Client: How does a binder grip a site with no charged side chains, only greasy patches, small polar groups and bare backbone? My target is a DUF4280 domain-containing protein from Pseudomonadota.

Target: MSTLVTTGAMIMCAAGSAPVPFTAIGQIFLGAGMAGNISSVIPMVDIPTFGSCTILAAETLGVDTVCVPAPAGTWIPGVPTVLMGEMCALDQTSILMCSIGGAITVQFPGQISAIAAA

Starting nanobody: QVQLQESGGGLVQPGGSLRLSCAASGFTGKLRLMGWFRQAPGKEREFVAASSADSDGANYADSVKGRFTISTDNAKNTVYLQMNSLNSGDTAVYYCAAIIAEDDDDDYYRITMYWGQGTQVTVSS

Consultant: Through shape and hydrogen bonds. All structures and binding effects here are model predictions, and experiments might disagree. Numbering is sequential along each chain. Each step makes swaps in the template, the best nanobody so far.

Client: The binder's Ile99, in CDR3, touches the target's Ile95, Met97 and Ala103. Does Ile99 to Val strengthen the hold?

Consultant: Yes, predicted binding strengthens, and this becomes the template. Valine keeps all three contacts, while the binder's Phe47 and Ala50 now reach the target's Met97. One carbon fewer may let the surfaces settle closer.

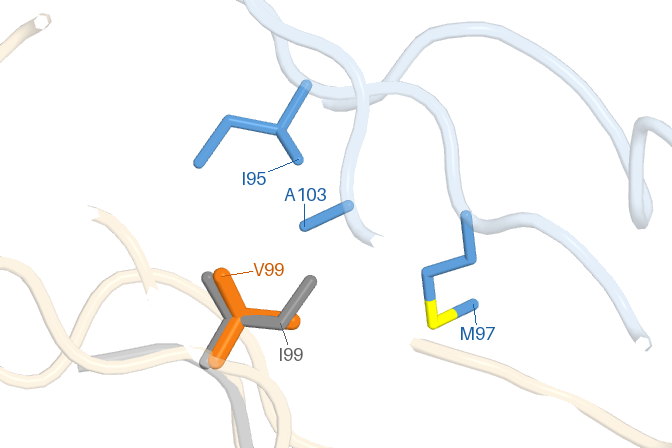
Ile99 to Val, with the old side chain gray, the new one orange, and the target's Ile95, Met97 and Ala103 blue. Throughout, dashed lines are the polar contacts of just the one model drawn; the description keeps to bonds found in a majority of the models.

Client: In CDR2, Ser52 touches the target's Pro77, while Asp56 has no lasting contact. Do Ser52 to Asp and Asp56 to His together gain affinity?

Consultant: Yes, predicted affinity improves, and both enter the template. Both new residues touch Pro77. Histidine's ring may add useful surface, but the credit can't be divided.

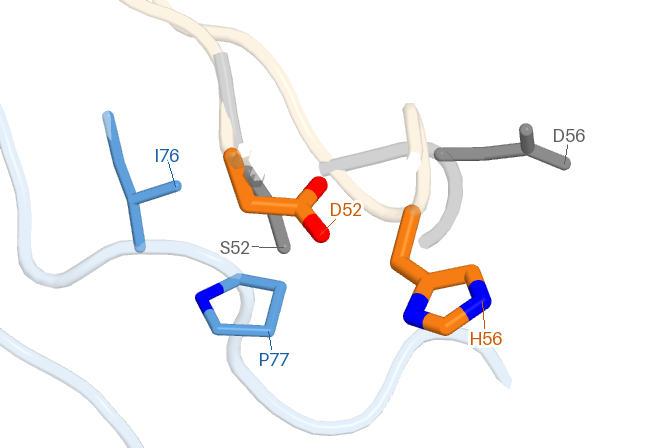
Ser52 to Asp and Asp56 to His, near the target's Ile76 and Pro77.

Client: Asn59, in CDR2, lies against the target's Gly73, Thr74 and Ile76, hydrogen-bonding to Thr74's backbone. How is binding affected by Asn59 to Ala?

Consultant: Negatively, by prediction, so the template stands. Alanine retains only Ile76. The lost reach and hydrogen bond probably explain the cost.

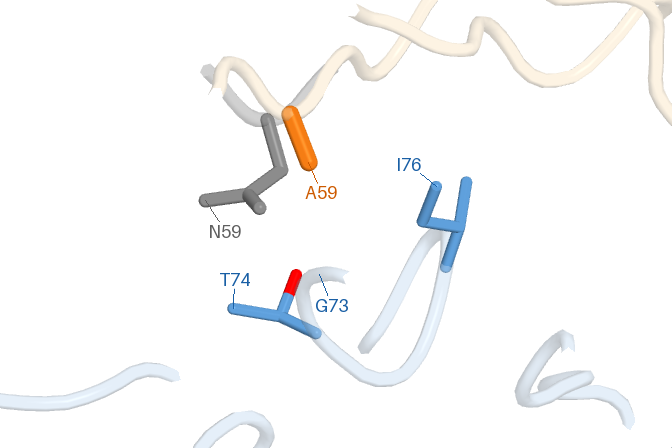
Asn59 to Ala, beside the target's Gly73, Thr74 and Ile76.

Client: Leu33, in CDR1, contacts the target's Ile76, Ile95 and Met97. What follows from Leu33 to Tyr, with Asn59 to Asp at that backbone bond?

Consultant: Modelled binding becomes much weaker, and neither is kept. The nanobody docks differently: Tyr33 meets the target's Leu30, Gly31 and Ala114, and Asp59 hydrogen-bonds to its Ile112 and Ser113. Tyrosine may crowd the original site, and aspartate cannot donate asparagine's hydrogen bond, so either could be responsible.

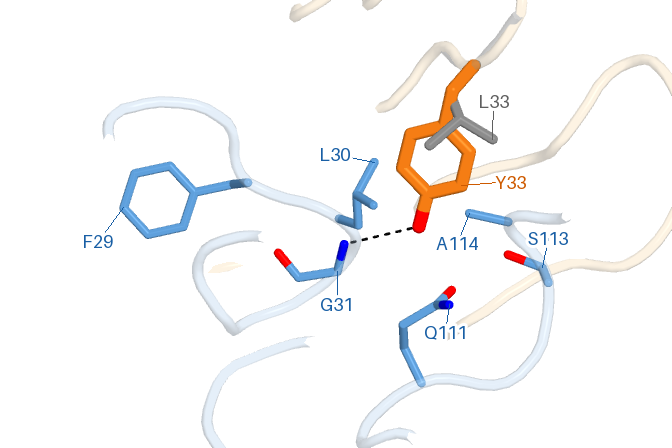
Leu33 to Tyr, with the old binder overlaid on the new pose near the target's Leu30, Gly31 and Ala114.

Client: Asp52 rests against the target's Pro77. Is the effect of Asp52 to Ile positive, negative or null?

Consultant: Strongly negative in the prediction, so aspartate stays. Isoleucine adds the target's Ile76, but the binder's framework residues Phe37 and Phe47 shift, losing the target's Ala72 and Gly73 respectively while making other contacts. A local greasy gain seems to disturb the wider fit.

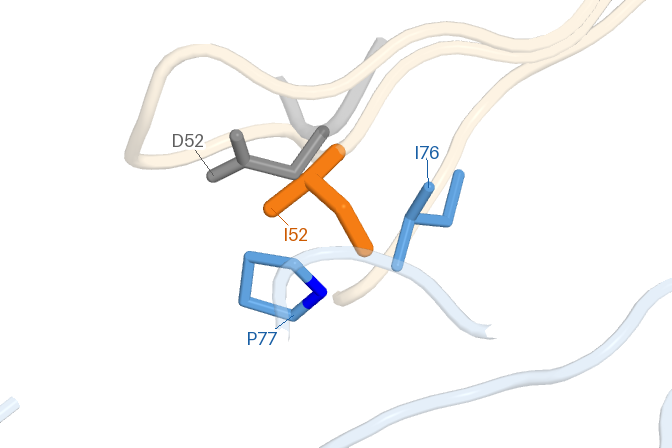
Asp52 to Ile, beside the target's Ile76 and Pro77.

Client: With Asp52 to Leu at that same Pro77 contact, does the binder hold on differently?

Consultant: Yes, it is expected to lose much of its hold, and the swap is dropped. Leucine also reaches Ile76, and the same Ala72 and Gly73 contacts disappear. That points to bulk or greasiness rather than isoleucine's particular branching.

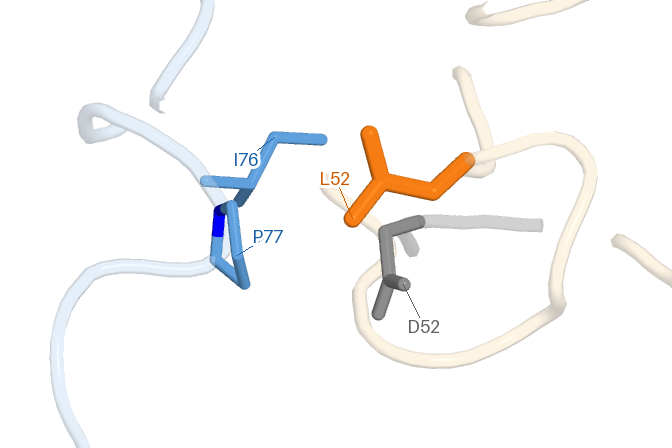
Asp52 to Leu, beside the target's Ile76 and Pro77.

Client: Gly57, in CDR2, grazes the target's Ile76 and Pro77, and Ile111, in CDR3, touches its Thr105. Do Gly57 to Ala and Ile111 to Val strengthen binding?

Consultant: Yes, computed binding strengthens, and both join the template. Ala57 settles against Pro77, and Val111 keeps Thr105. The binder's Tyr108 gains the target's Gln92, and its Tyr109 forms a backbone hydrogen bond with Thr105. Filling one gap and trimming elsewhere may improve the fit, though neither swap is isolated.

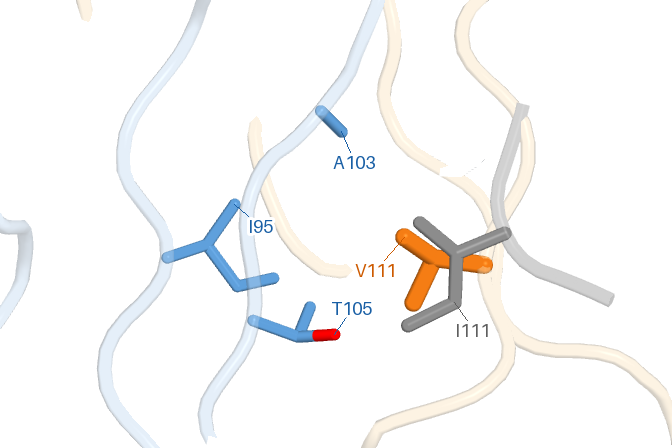
Ile111 to Val, near the target's Ile95, Ala103 and Thr105.

Client: In this template, neither His56 nor Arg110 keeps steady contact with the target. Do His56 to Asp and Arg110 to Lys gain affinity?

Consultant: No, predicted affinity is essentially unchanged, so the template stays. Neither replacement engages the target, which suggests histidine is not essential here.

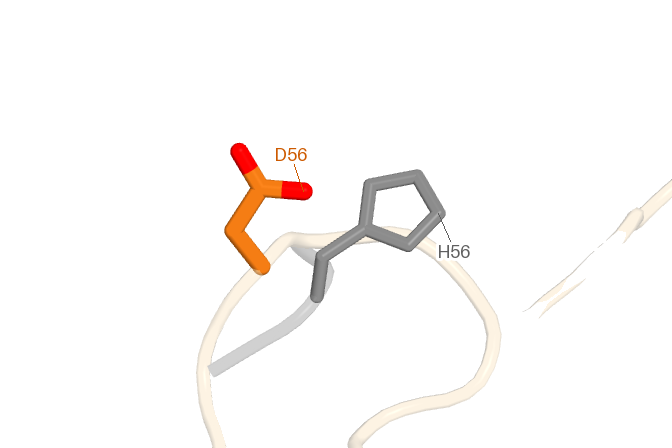
His56 to Asp, with no target residue close enough to draw.

Client: Thr112 also lacks a steady contact. How is binding affected by Thr112 to Leu together with Arg110 to Lys?

Consultant: It isn't, really, in the model, and neither is adopted. Lys110 stays clear, and Leu112 only brushes the target's Ala14. The binder's Arg45 loses a hydrogen bond to the target's Ser99 backbone without evident cost.

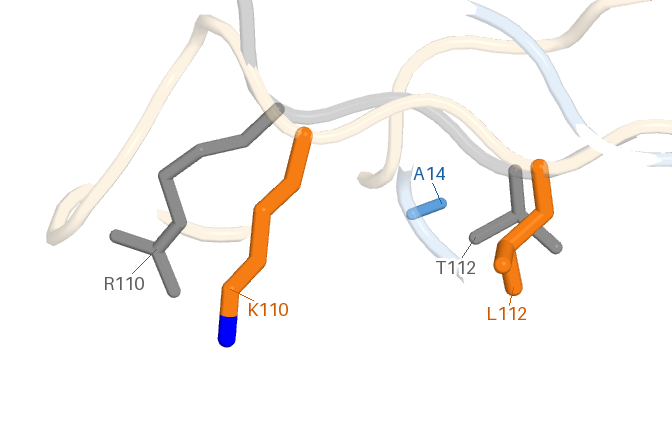
Thr112 to Leu and Arg110 to Lys, with the target's Ala14.

Client: Ala58 and Asp105 have no regular target partners either. What consequence do Ala58 to Thr and Asp105 to Tyr have?

Consultant: Hardly any for predicted binding, so the template stands. Neither finds a partner, which probably explains it, although the binder's Ala50 slips off the target's Met97.

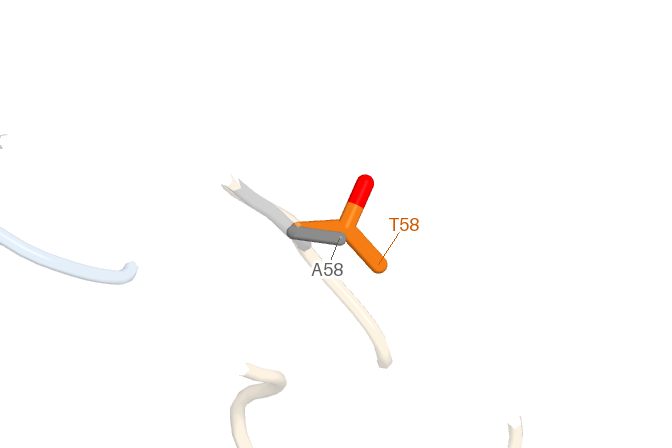
Ala58 to Thr, with no target residue within drawing range.

Client: Asp52 touches the target's Pro77, and Ser55 skims it. Is the effect of Asp52 to Ile with Ser55 to Tyr positive, negative or null?

Consultant: Very negative, as computed, and both are discarded. Ile52 touches the target's Ile76 and Pro77, Tyr55 just grazes its Ala118, and the binder's Phe37, Arg45 and Ala50 lose contacts. Isoleucine was already costly alone, so tyrosine need not be at fault.

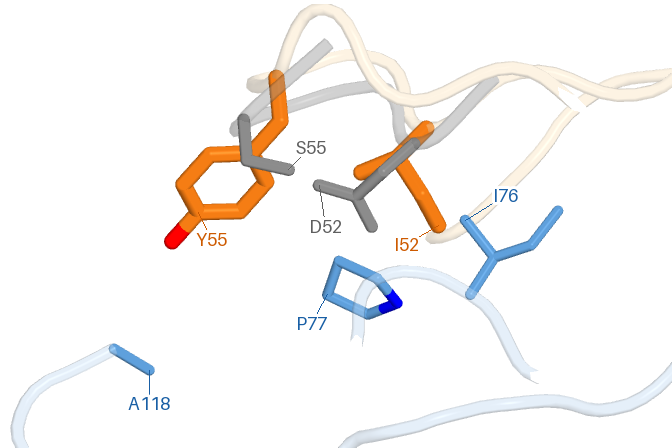
Asp52 to Ile and Ser55 to Tyr, with the target's Ile76, Pro77 and Ala118.

Client: Ala50, in CDR2, touches the target's Met97. Does Ala50 to Trp alter the hold?

Consultant: Yes, the predicted hold is far weaker, so alanine stays. Tryptophan still touches Met97, but the binder's Phe37 loses the target's Ala72 and Met97, and Arg45 loses its hydrogen bond. The large ring probably props the surfaces apart.

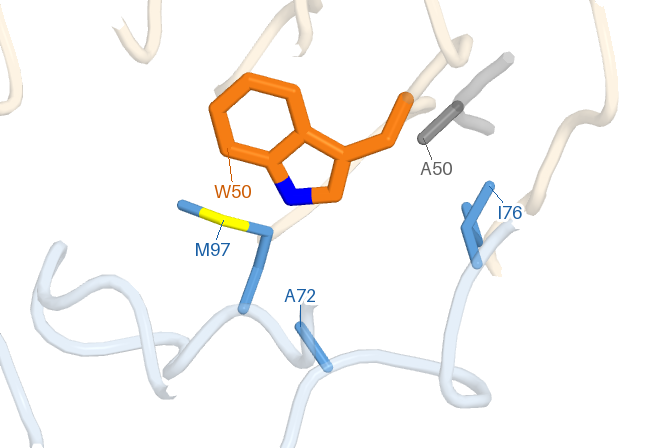
Ala50 to Trp, near the target's Ala72, Ile76 and Met97.

Client: Arg32, in CDR1, hydrogen-bonds to the target's Thr93 backbone and touches its Ile95. Met113, in CDR3, covers the target's Met97, Gly101 and Gly102. Do Arg32 to Lys and Met113 to Ile strengthen binding?

Consultant: No, modelled binding gets much weaker, and neither is kept. Lysine keeps Ile95 but loses the bond, and isoleucine touches only the target's Gly102 and Ala103. The backbone bonds from the binder's Arg45 and Asn59 also go. Arginine's reach, methionine's flexibility or both may matter.

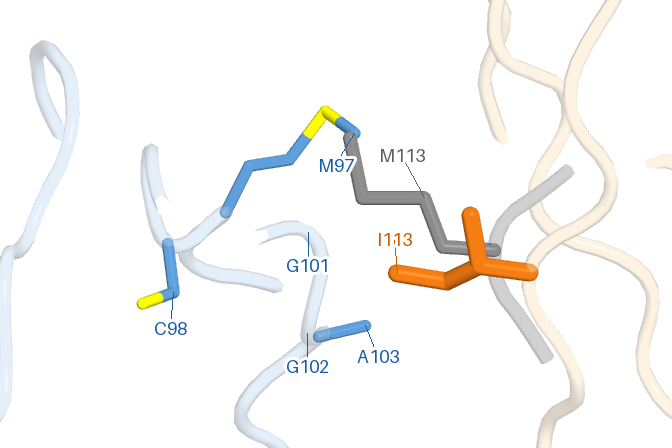
Met113 to Ile, near the target's Met97, Gly101, Gly102 and Ala103.

Client: Arg32 meets the target's Thr93 and Ile95, and Asp52 its Pro77. Do Arg32 to Gln and Asp52 to Ile gain affinity?

Consultant: No, predicted affinity falls sharply, and the template stands. No reliable docking emerges, so new contacts can't be read. With Ile52 already damaging, glutamine's share is unknown.

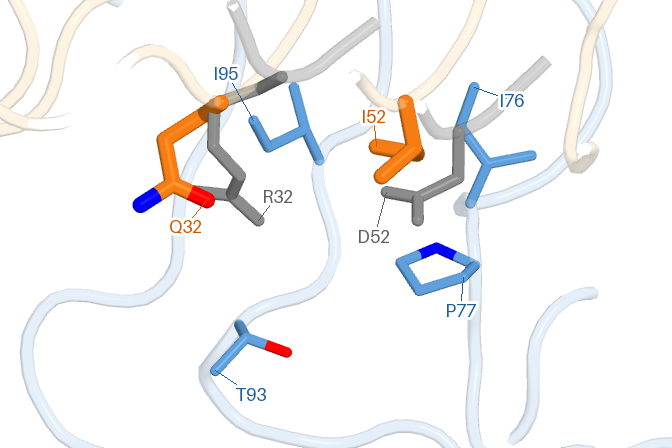
Asp52 to Ile and Arg32 to Gln, with the target's Ile76, Pro77, Thr93 and Ile95.

Client: Val99 sits against the target's Ile95, Met97 and Ala103. How is binding affected by Val99 to Asn, with Asp52 to Ser beside the target's Pro77?

Consultant: Very negatively in the prediction, so both are dropped. Again the placement is uncertain. Earlier designs docked with Ser52, so I suspect the polar amide on a greasy patch, though it isn't isolated.

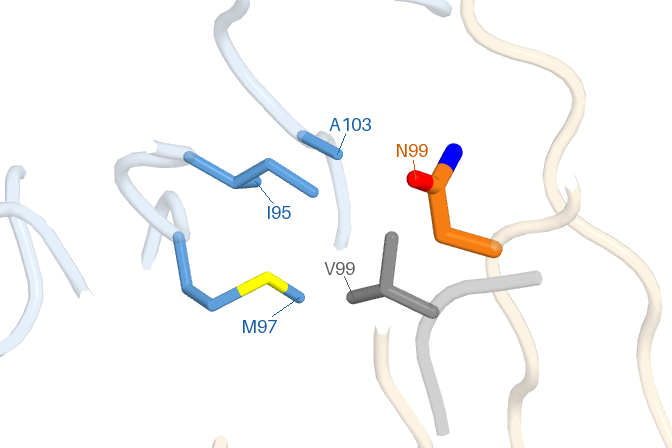
Val99 to Asn, near the target's Ile95, Met97 and Ala103.

Client: Ser51 brushes the target's Ile76, while Tyr109 touches its Gln107 and makes the backbone bond with Thr105. What follows from Ser51 to Asp and Tyr109 to Arg?

Consultant: Computed binding is about the same, and the template stays. Asp51 has no steady partner. Arg109 touches and hydrogen-bonds to Gln107, perhaps offsetting the lost Thr105 bond and the binder's Tyr108 no longer resting on the target's Gln92.

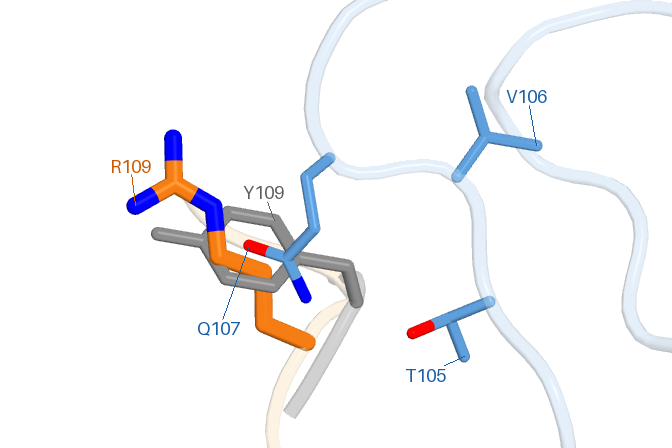
Tyr109 to Arg, beside the target's Thr105, Val106 and Gln107.

Client: From those same contacts, is the effect of Ser51 to Gly and Tyr109 to His positive, negative or null?

Consultant: Roughly null by prediction, so neither is adopted. Gly51 still grazes the target's Ile76, though the binder's Asn59 loses it. His109 keeps both of tyrosine's interactions, plausibly because a backbone bond needs no particular side chain.

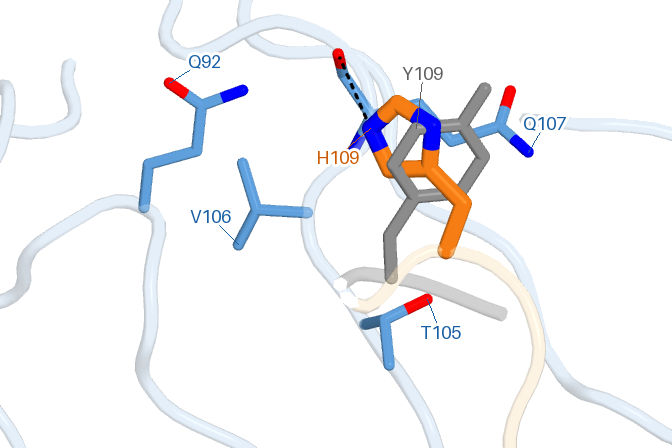
Tyr109 to His, near the target's Gln92, Thr105 and Gln107.

Client: Ser55 only skims the target's Pro77. With Ser55 to Ile, does the binder hold on differently?

Consultant: Not really; the predicted hold is much as before, and serine stays. Isoleucine contacts the target's Pro77 and Pro80, and why that brings no gain is unclear.

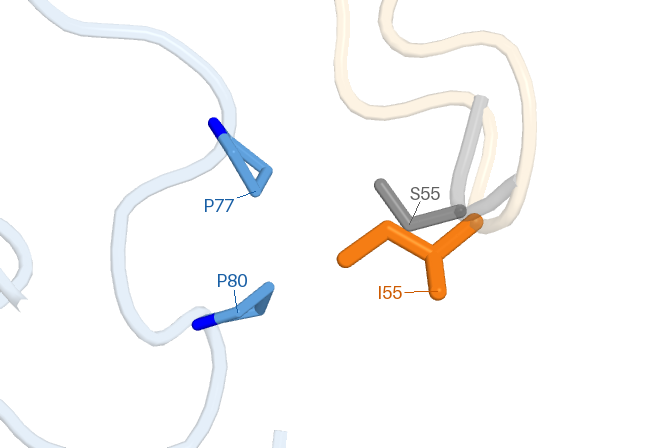
Ser55 to Ile, beside the target's Pro77 and Pro80.

Client: Which design comes out best overall?

Consultant: The one carrying Ser52 to Asp, Asp56 to His, Gly57 to Ala, Ile99 to Val and Ile111 to Val. It is predicted to bind far better than the start, with a confidently modelled interface.

Final nanobody: QVQLQESGGGLVQPGGSLRLSCAASGFTGKLRLMGWFRQAPGKEREFVAASDADSHAANYADSVKGRFTISTDNAKNTVYLQMNSLNSGDTAVYYCAAVIAEDDDDDYYRVTMYWGQGTQVTVSS

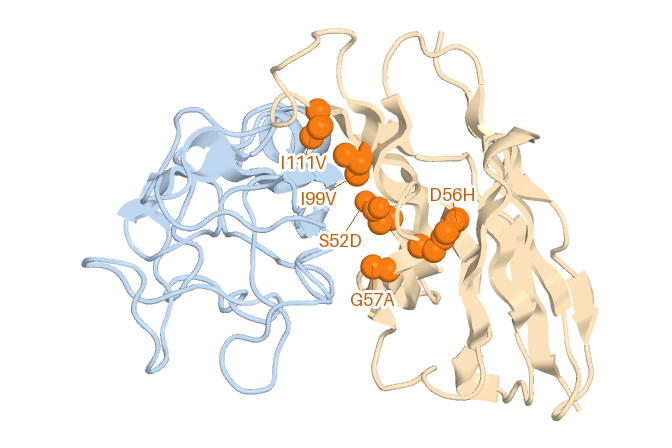
The final complex, with the target pale blue, the binder pale orange and the changed side chains as orange spheres.

Client: So what does this target want?

Consultant: The predictions favor a snug, nonpolar cover around the target's Ile95 and Met97, from the binder's Leu33, Phe37, Phe47, Met113, a small Ala50 and a compact Val99. Around it, they favor hydrogen-bond donors facing target backbone, notably Asn59 to Thr74 and probably Arg32 to Thr93. The binder's Asp52 and Ala57 suit the target's Pro77, and Val111 suits its Thr105. Binder positions 51, 55, 56, 58, 105, 109, 110 and 112 look more forgiving. The predictions argue against bulk at 50, large greasy side chains at 52, trimming Asn59 to alanine and, less certainly, a polar residue at 99.